Nanobody design against a bacterial ACT domain-containing protein

The surface covered by the binder ran along an exposed β-strand of the target, a bacterial ACT domain-containing protein, and took in the neighbouring helix and an acidic stretch beyond the strand. The binder was a 124-residue nanobody, numbered here sequentially along its chain. All structures and binding outcomes came from computation, and none was measured.

Target sequence: MIAEPAAKPRTIVVRYEHAIDALDRVASILRRQRVRAEAFTAVASHDRATVQATIMFDSTDKTAARIVALLGRQVGVLAVEDWTSQTEDEADNGDDDSRL

Starting nanobody: QVQLQESGGGLVQAGGSLRLSCATSTHGRKILLQAWFRQAPGKEREFVAVLNLVDDDTDYANSVKNRFTISRDNAKNTVYLQMNSLKPEDTAVYYCAASTMVSPYYRDPSVYNWGQGTQVTVSS

At the start, the binder's CDR3 lay along the target strand. Val102 paired backbone to backbone with target Val80, Ser103 hydrogen-bonded to the backbone of Leu78, and Met101, Pro104 and Tyr105 packed alongside. CDR2 met the helix, with Val54 against target Ala65 and Val68, and Asp55 salt-bridged to Arg73. In CDR1, Arg29 met target Glu81 and Trp83, and Lys30 rested on Gln86. Each round added mutations to the best design so far, the current lead, and was compared with it.

Round 1 brought Thr26Ser in CDR1 and Ser103Thr in CDR3. Relative to the starting design, predicted affinity was raised greatly. Thr103 kept the hydrogen bond to the backbone of target Leu78, while Ser26 grazed Glu90, where threonine had made no steady contact. The pose shifted, giving binder Lys30 a salt bridge with target Asp82 and binder Thr100 a hydrogen bond to Glu81. Threonine's branching suits an extended backbone and may have steadied CDR3, but neither mutation was tested alone. This became the current lead.

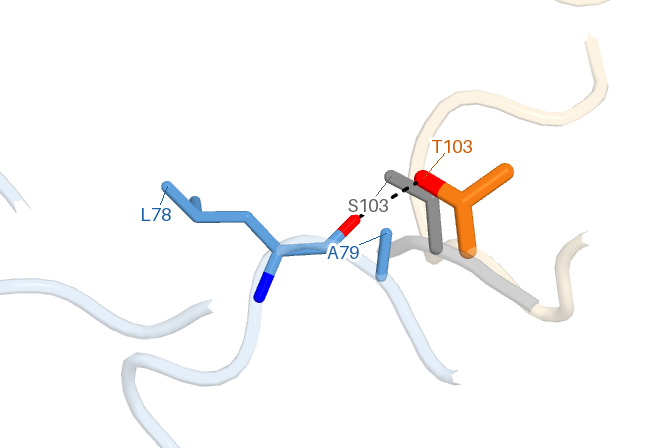
Ser103Thr beside target Leu78 and Ala79, with the old side chain gray, the new one orange and target residues blue. Here and below, any dashes link polar atoms that lie close in one sampled model; the text follows the consensus of the predictions, so the two can differ.

Round 2 combined Ser26Arg, Leu32Arg and Val102Tyr, and the computed verdict on binding was much worse. No reliable pose emerged. In the lead, Ser26 had skimmed target Glu90, CDR1's Leu32 had packed on Glu81, and Val102 had paired with Val80. The larger, more polar replacements at 32 and 102 may have fitted poorly between strand and helix.

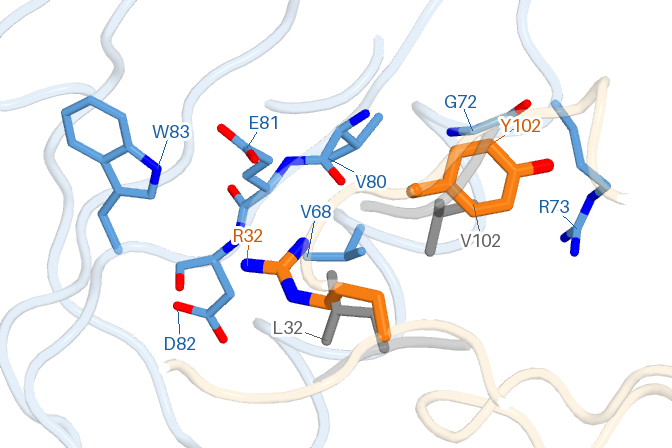
Val102Tyr and Leu32Arg, laid onto the earlier design's pose, near target Val68, Gly72, Val80 and Glu81.

In the model, round 3's Leu32His and Thr100Asn appeared to leave the binder far worse at binding. Both original residues had met target Glu81, leucine by packing and threonine by a hydrogen bond. The variant could not be placed with confidence, so the cost of each mutation remained unknown.

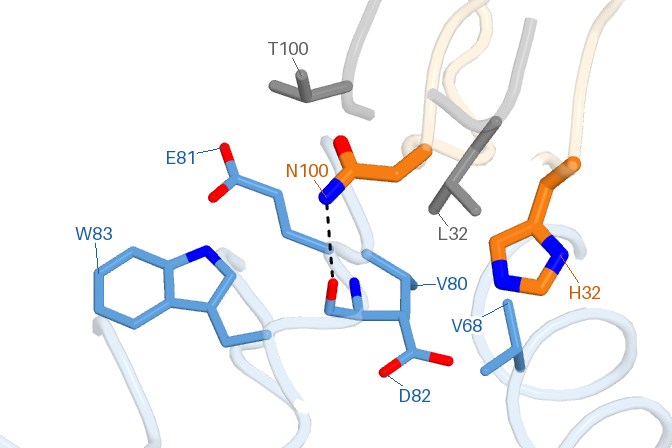
Thr100Asn and Leu32His near target Val68, Glu81 and Asp82.

With Asp55Ala and Val102Met introduced in round 4, predicted affinity fell sharply. Again there was no dependable pose. Alanine could not reproduce the salt bridge from Asp55 to target Arg73, a plausible cause, although methionine might also have disturbed the pairing with Val80.

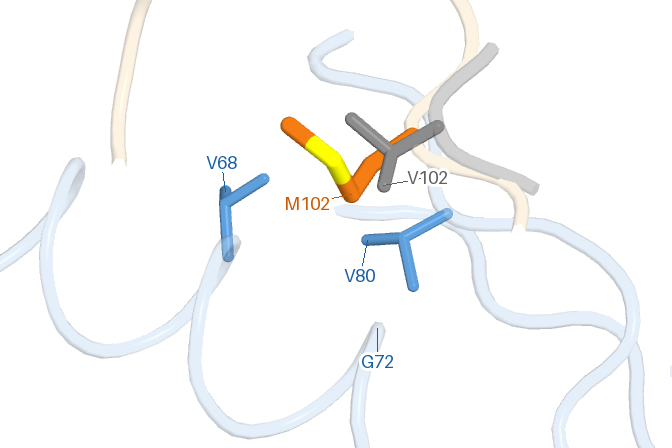
Val102Met near target Val68, Gly72 and Val80.

Round 5 paired Thr100Ser with Thr103Val. Against the current lead, expected affinity was lowered greatly. Ser100 only brushed target Val80, Glu81 and Asp82, losing threonine's hydrogen bond to Glu81. Val103 packed on Ala79 but no longer bonded to the Leu78 backbone, and binder Tyr105 came away from Leu78. Valine has threonine's shape without its hydroxyl, which suggested that shape alone was insufficient at 103, though the change at 100 may have contributed.

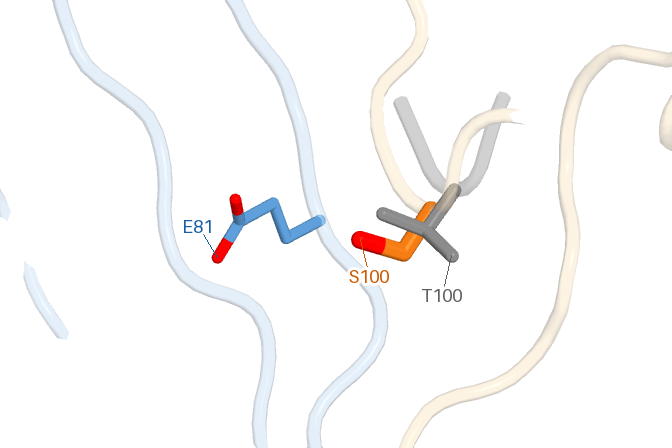
Thr100Ser beside target Glu81.

For round 6, Gly28Asn and Leu32Met, the predicted verdict was that binding held steady. Asn28 in CDR1 grazed target Gln86 as glycine had. Met32 extended leucine's packing on Glu81 to Val68 and Asp82, so the site seemed to accept a flexible nonpolar chain without rewarding the added contact. The lead was unchanged.

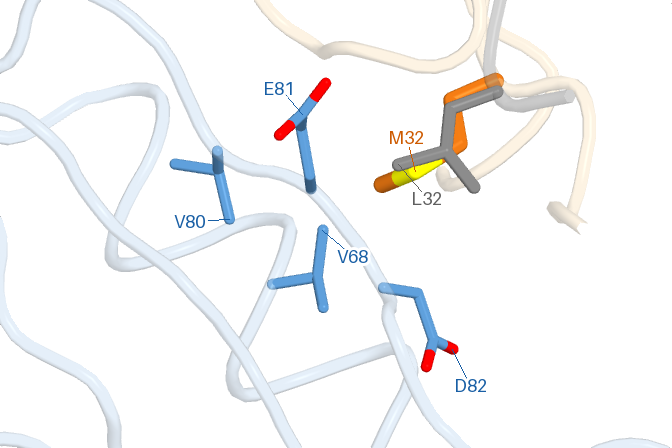
Leu32Met among target Val68, Val80, Glu81 and Asp82.

Round 7's Ser26Tyr and Leu32Phe appeared to leave the modelled binder about as good at binding as before. Tyr26 gave up serine's faint contact with target Glu90, while Phe32 reached Val68 and Asp82 as well as Glu81. The pose shifted and binder Val54 lost its packing on Val68, so gains and losses may have cancelled. Neither mutation was kept.

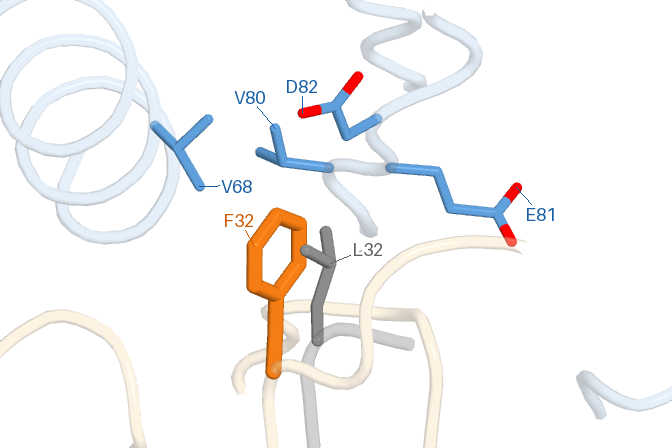
Leu32Phe among target Val68, Val80, Glu81 and Asp82.

With Thr100Arg, Met101Ile and Val102Phe in round 8, computed affinity dropped steeply. These consecutive CDR3 residues had provided a hydrogen bond to target Glu81, packing on Ala79 and Glu81, and the pairing with Val80. No trustworthy pose remained. The added bulk may have kept the two backbones apart.

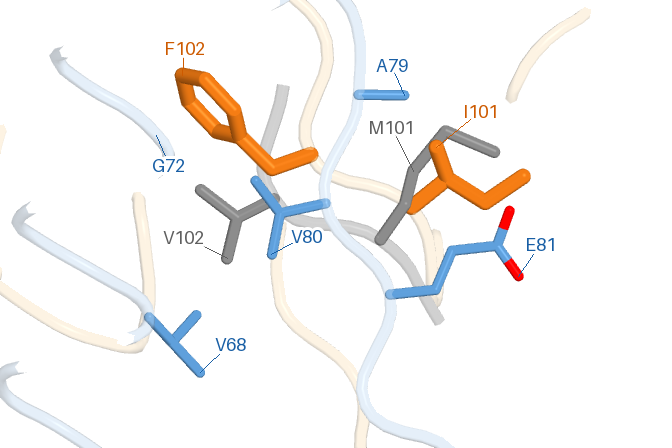
Val102Phe and Met101Ile near target Val68, Gly72, Ala79, Val80 and Glu81.

Round 9 tested Ser26Val, Val54Leu and Asp55Leu. Relative to the current lead, predicted affinity was much reduced. The model found no convincing placement. Ser26 had been marginal, but Val54 had sat against target Ala65, Val68 and Ala69, where leucine may have been too large, and Leu55 offered no charge to Arg73.

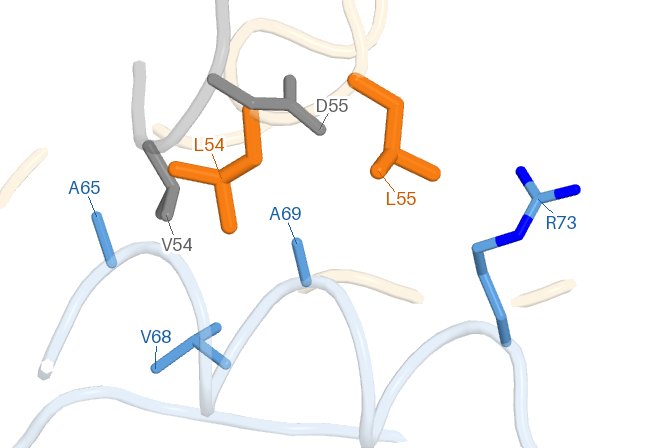
Val54Leu and Asp55Leu beside target Ala65, Val68, Ala69 and Arg73.

The computed verdict on round 10, Gly28Glu with Val54Pro and Asp55Pro, was far weaker binding. The pose was again unresolved. Consecutive prolines could have distorted CDR2 where it met the helix, and the acid that paired with target Arg73 was gone. Glu28 also put negative charge near an acidic stretch, where glycine had only skimmed Gln86.

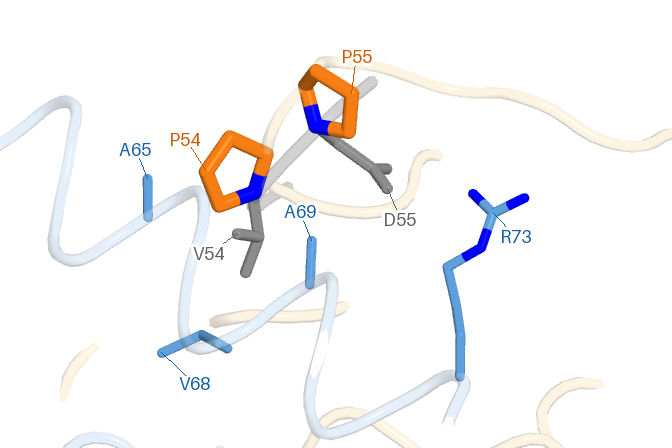
Val54Pro and Asp55Pro beside target Ala65, Val68, Ala69 and Arg73.

In round 11, Gly28Ser and Ile31Asn appeared to make the modelled binder much worse at binding. Ser28 lost glycine's light touch on target Gln86, and position 31 made no steady contact before or after. Yet the pose shifted, and binder Leu32 and Thr100 both lost Glu81. The effect was probably indirect, perhaps because Ile31 had supported the shape of CDR1.

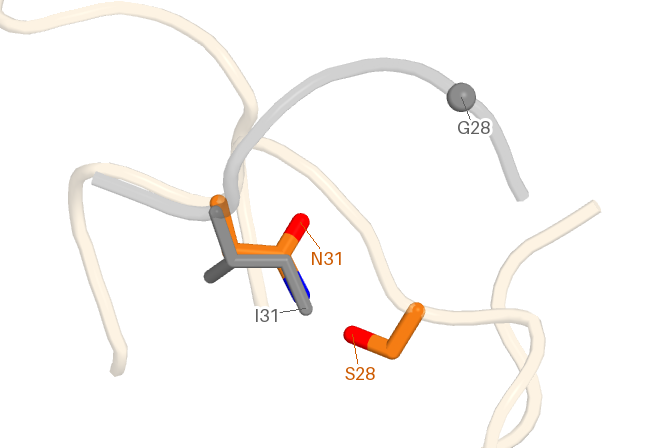
Gly28Ser and Ile31Asn, with the old binder laid onto the new pose and no target residue close enough to be drawn.

With Val54Ala and Val102Leu introduced in round 12, predicted affinity rose. Leu102 kept the backbone pairing with target Val80 and added packing on Val68 and Gly72. Glycine has no side chain, so it plausibly left a hollow on the helix that leucine could fill. Ala54 retained only Ala69 from valine's helix contacts, while binder Leu32 gained Val68. Thr100 lost its hydrogen bond to Glu81, which suggested that this bond was dispensable. The mutations were not separated, and both passed into the new lead.

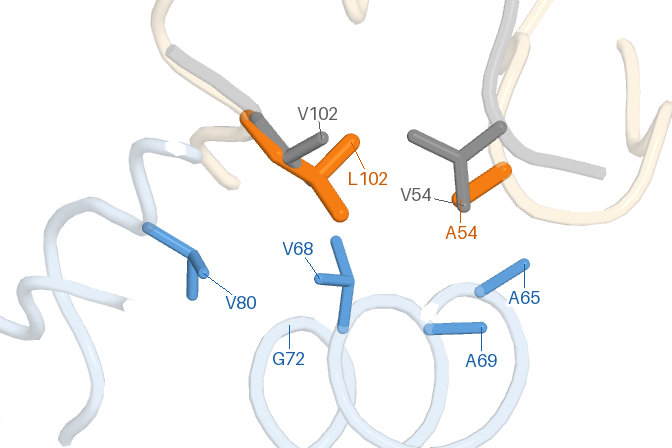
Val102Leu and Val54Ala near target Ala65, Val68, Ala69, Gly72 and Val80.

Round 13 made Leu32Ile and Asp57Gly. Compared with the current lead, expected affinity was lowered. The pose shifted, and Ile32 kept target Glu81 but lost Val68, perhaps because isoleucine branches closer to the backbone. Gly57 in CDR2 lost the aspartate's slight contact with Arg73, along with a charge that complemented it.

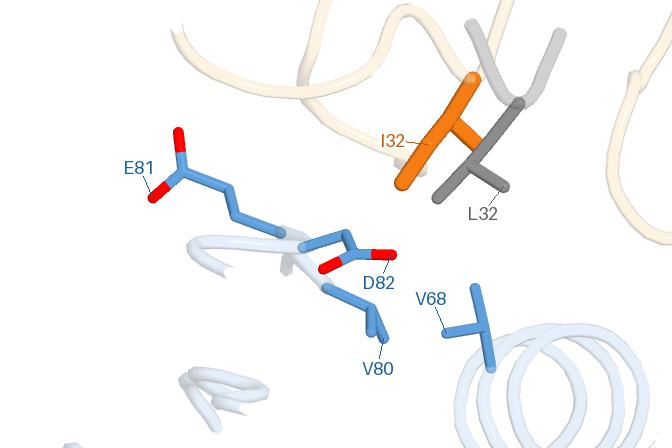
Leu32Ile near target Val68, Val80, Glu81 and Asp82.

For Gly28Gln, Leu102Thr and Tyr105Trp in round 14, the predicted verdict was a large loss of binding. Thr102 still paired with target Val80 but no longer reached Val68 or Gly72, consistent with a need for leucine's nonpolar reach in this lead. Gln28 lost the backbone hydrogen bond that Gly28 had by then formed with Gln86, another possible cost. Trp105 packed on Leu78 as tyrosine had.

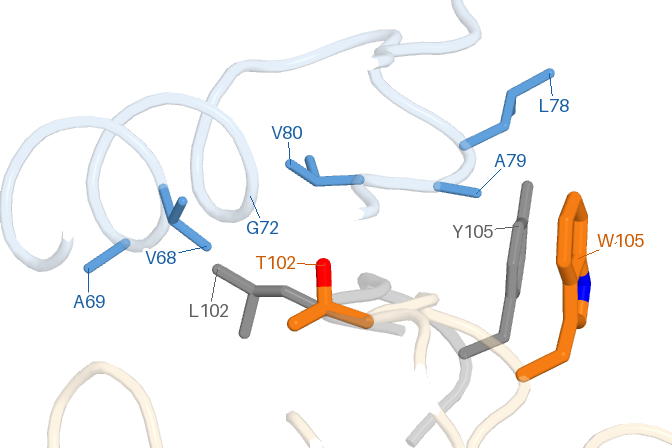
Leu102Thr and Tyr105Trp near target Val68, Gly72, Leu78 and Val80.

In the model, round 15's Arg29Lys, Met101Leu and Tyr105Arg appeared to leave the binder better at binding. Lys29 preserved arginine's salt bridge with target Glu81 and its packing on Trp83, and added packing on Glu81 and a backbone hydrogen bond to Gln86. The pose shifted, and binder Lys30 paired backbone to backbone with Asp82. Leu101 kept Glu81 but lost Ala79, and Arg105 gave up tyrosine's contact with Leu78. A closer fit of CDR1 may have outweighed those losses, though no single mutation could be credited. All three were carried forward.

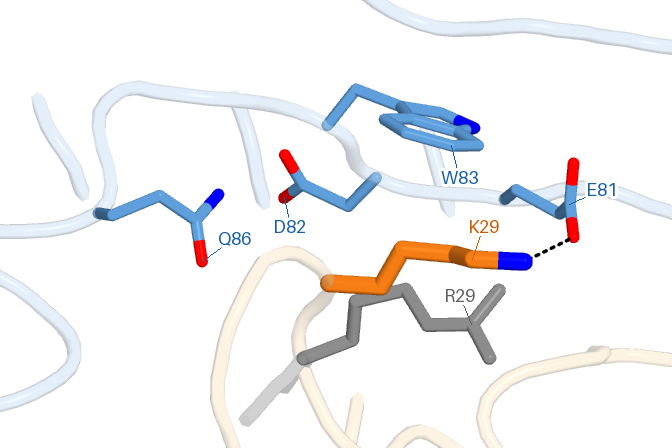
Arg29Lys near target Glu81, Asp82, Trp83 and Gln86.

With Ser26Asn and Thr103Val in round 16, computed affinity fell. Position 26 merely traded a faint contact with target Glu90 for one with Gln86, and binder Leu32 gained packing on Asp82. As in round 5, Val103 packed on Ala79 in place of the hydrogen bond to Leu78, strengthening the inference that the hydroxyl mattered.

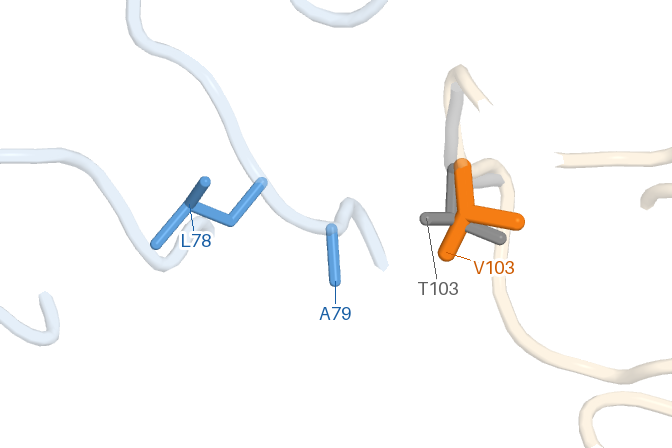
Thr103Val beside target Leu78 and Ala79.

Round 17 introduced Thr103Tyr and Pro104Tyr. Relative to the current lead, predicted affinity was lowered greatly. Tyr103 only skimmed target Leu78 and Ala79, its hydroxyl presumably too far out to replace threonine's. Tyr104 packed on Leu78 as proline had and added a backbone hydrogen bond to it. Binder Leu101 gained Ala79, and Leu102 gained packing on Val80 but lost Val68. The new strand contacts apparently could not offset the losses at 102 and 103, or that of proline's rigidity.

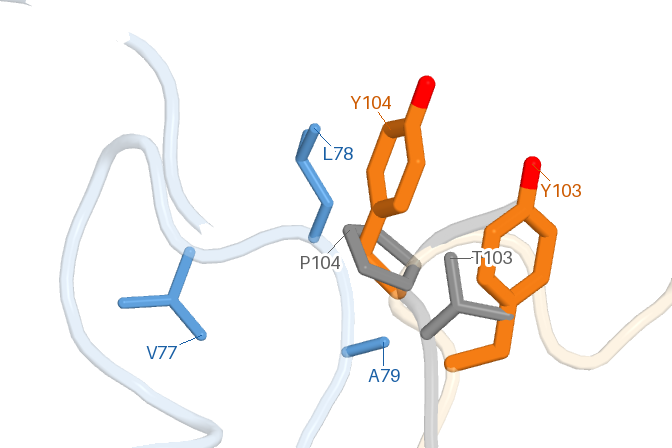
Pro104Tyr and Thr103Tyr near target Val77, Leu78 and Ala79.

The best design overall came from round 15 and carried Thr26Ser, Arg29Lys, Val54Ala, Met101Leu, Val102Leu, Ser103Thr and Tyr105Arg. It was predicted to bind far better than the starting nanobody, with a confidently modelled interface.

Final nanobody: QVQLQESGGGLVQAGGSLRLSCATSSHGKKILLQAWFRQAPGKEREFVAVLNLADDDTDYANSVKNRFTISRDNAKNTVYLQMNSLKPEDTAVYYCAASTLLTPRYRDPSVYNWGQGTQVTVSS

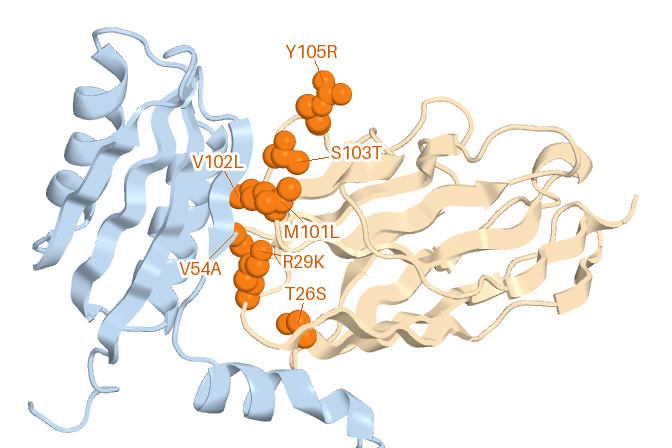
The whole final complex, with the target pale blue, the binder pale orange and side chains that differ from the start shown as orange spheres.

Taken together, the predictions favored a CDR3 that paired with the target strand, with leucine at binder position 102 bonding to Val80 through its backbone and reaching Val68 and Gly72 with its side chain. They favored threonine's short hydroxyl at 103 for the Leu78 backbone, flanked by Leu101 on Glu81 and Pro104 on Leu78. At the helix, the preferred arrangement was a small residue at 54 against Val68 and Ala69, with Asp55 and Asp57 both salt-bridged to Arg73 in the final model. At the acidic end, it was Lys29 on Glu81 and Trp83, and Lys30 on Asp82 and Asp89, although Lys30 also lay near the like charge of target Arg10. Position 32 suited a nonpolar chain that reached Val68 and Glu81, whether leucine, methionine or phenylalanine.

Since mutations always came in groups, the cautions were inferences. The predictions argued against removing the acid at 55, putting valine or tyrosine at 103, placing aromatic residues, methionine or threonine at 102, and using arginine or histidine at 32. Variants that replaced Thr100 or Ile31 also fared poorly in the model, even though neither residue was a steady contact in the final interface.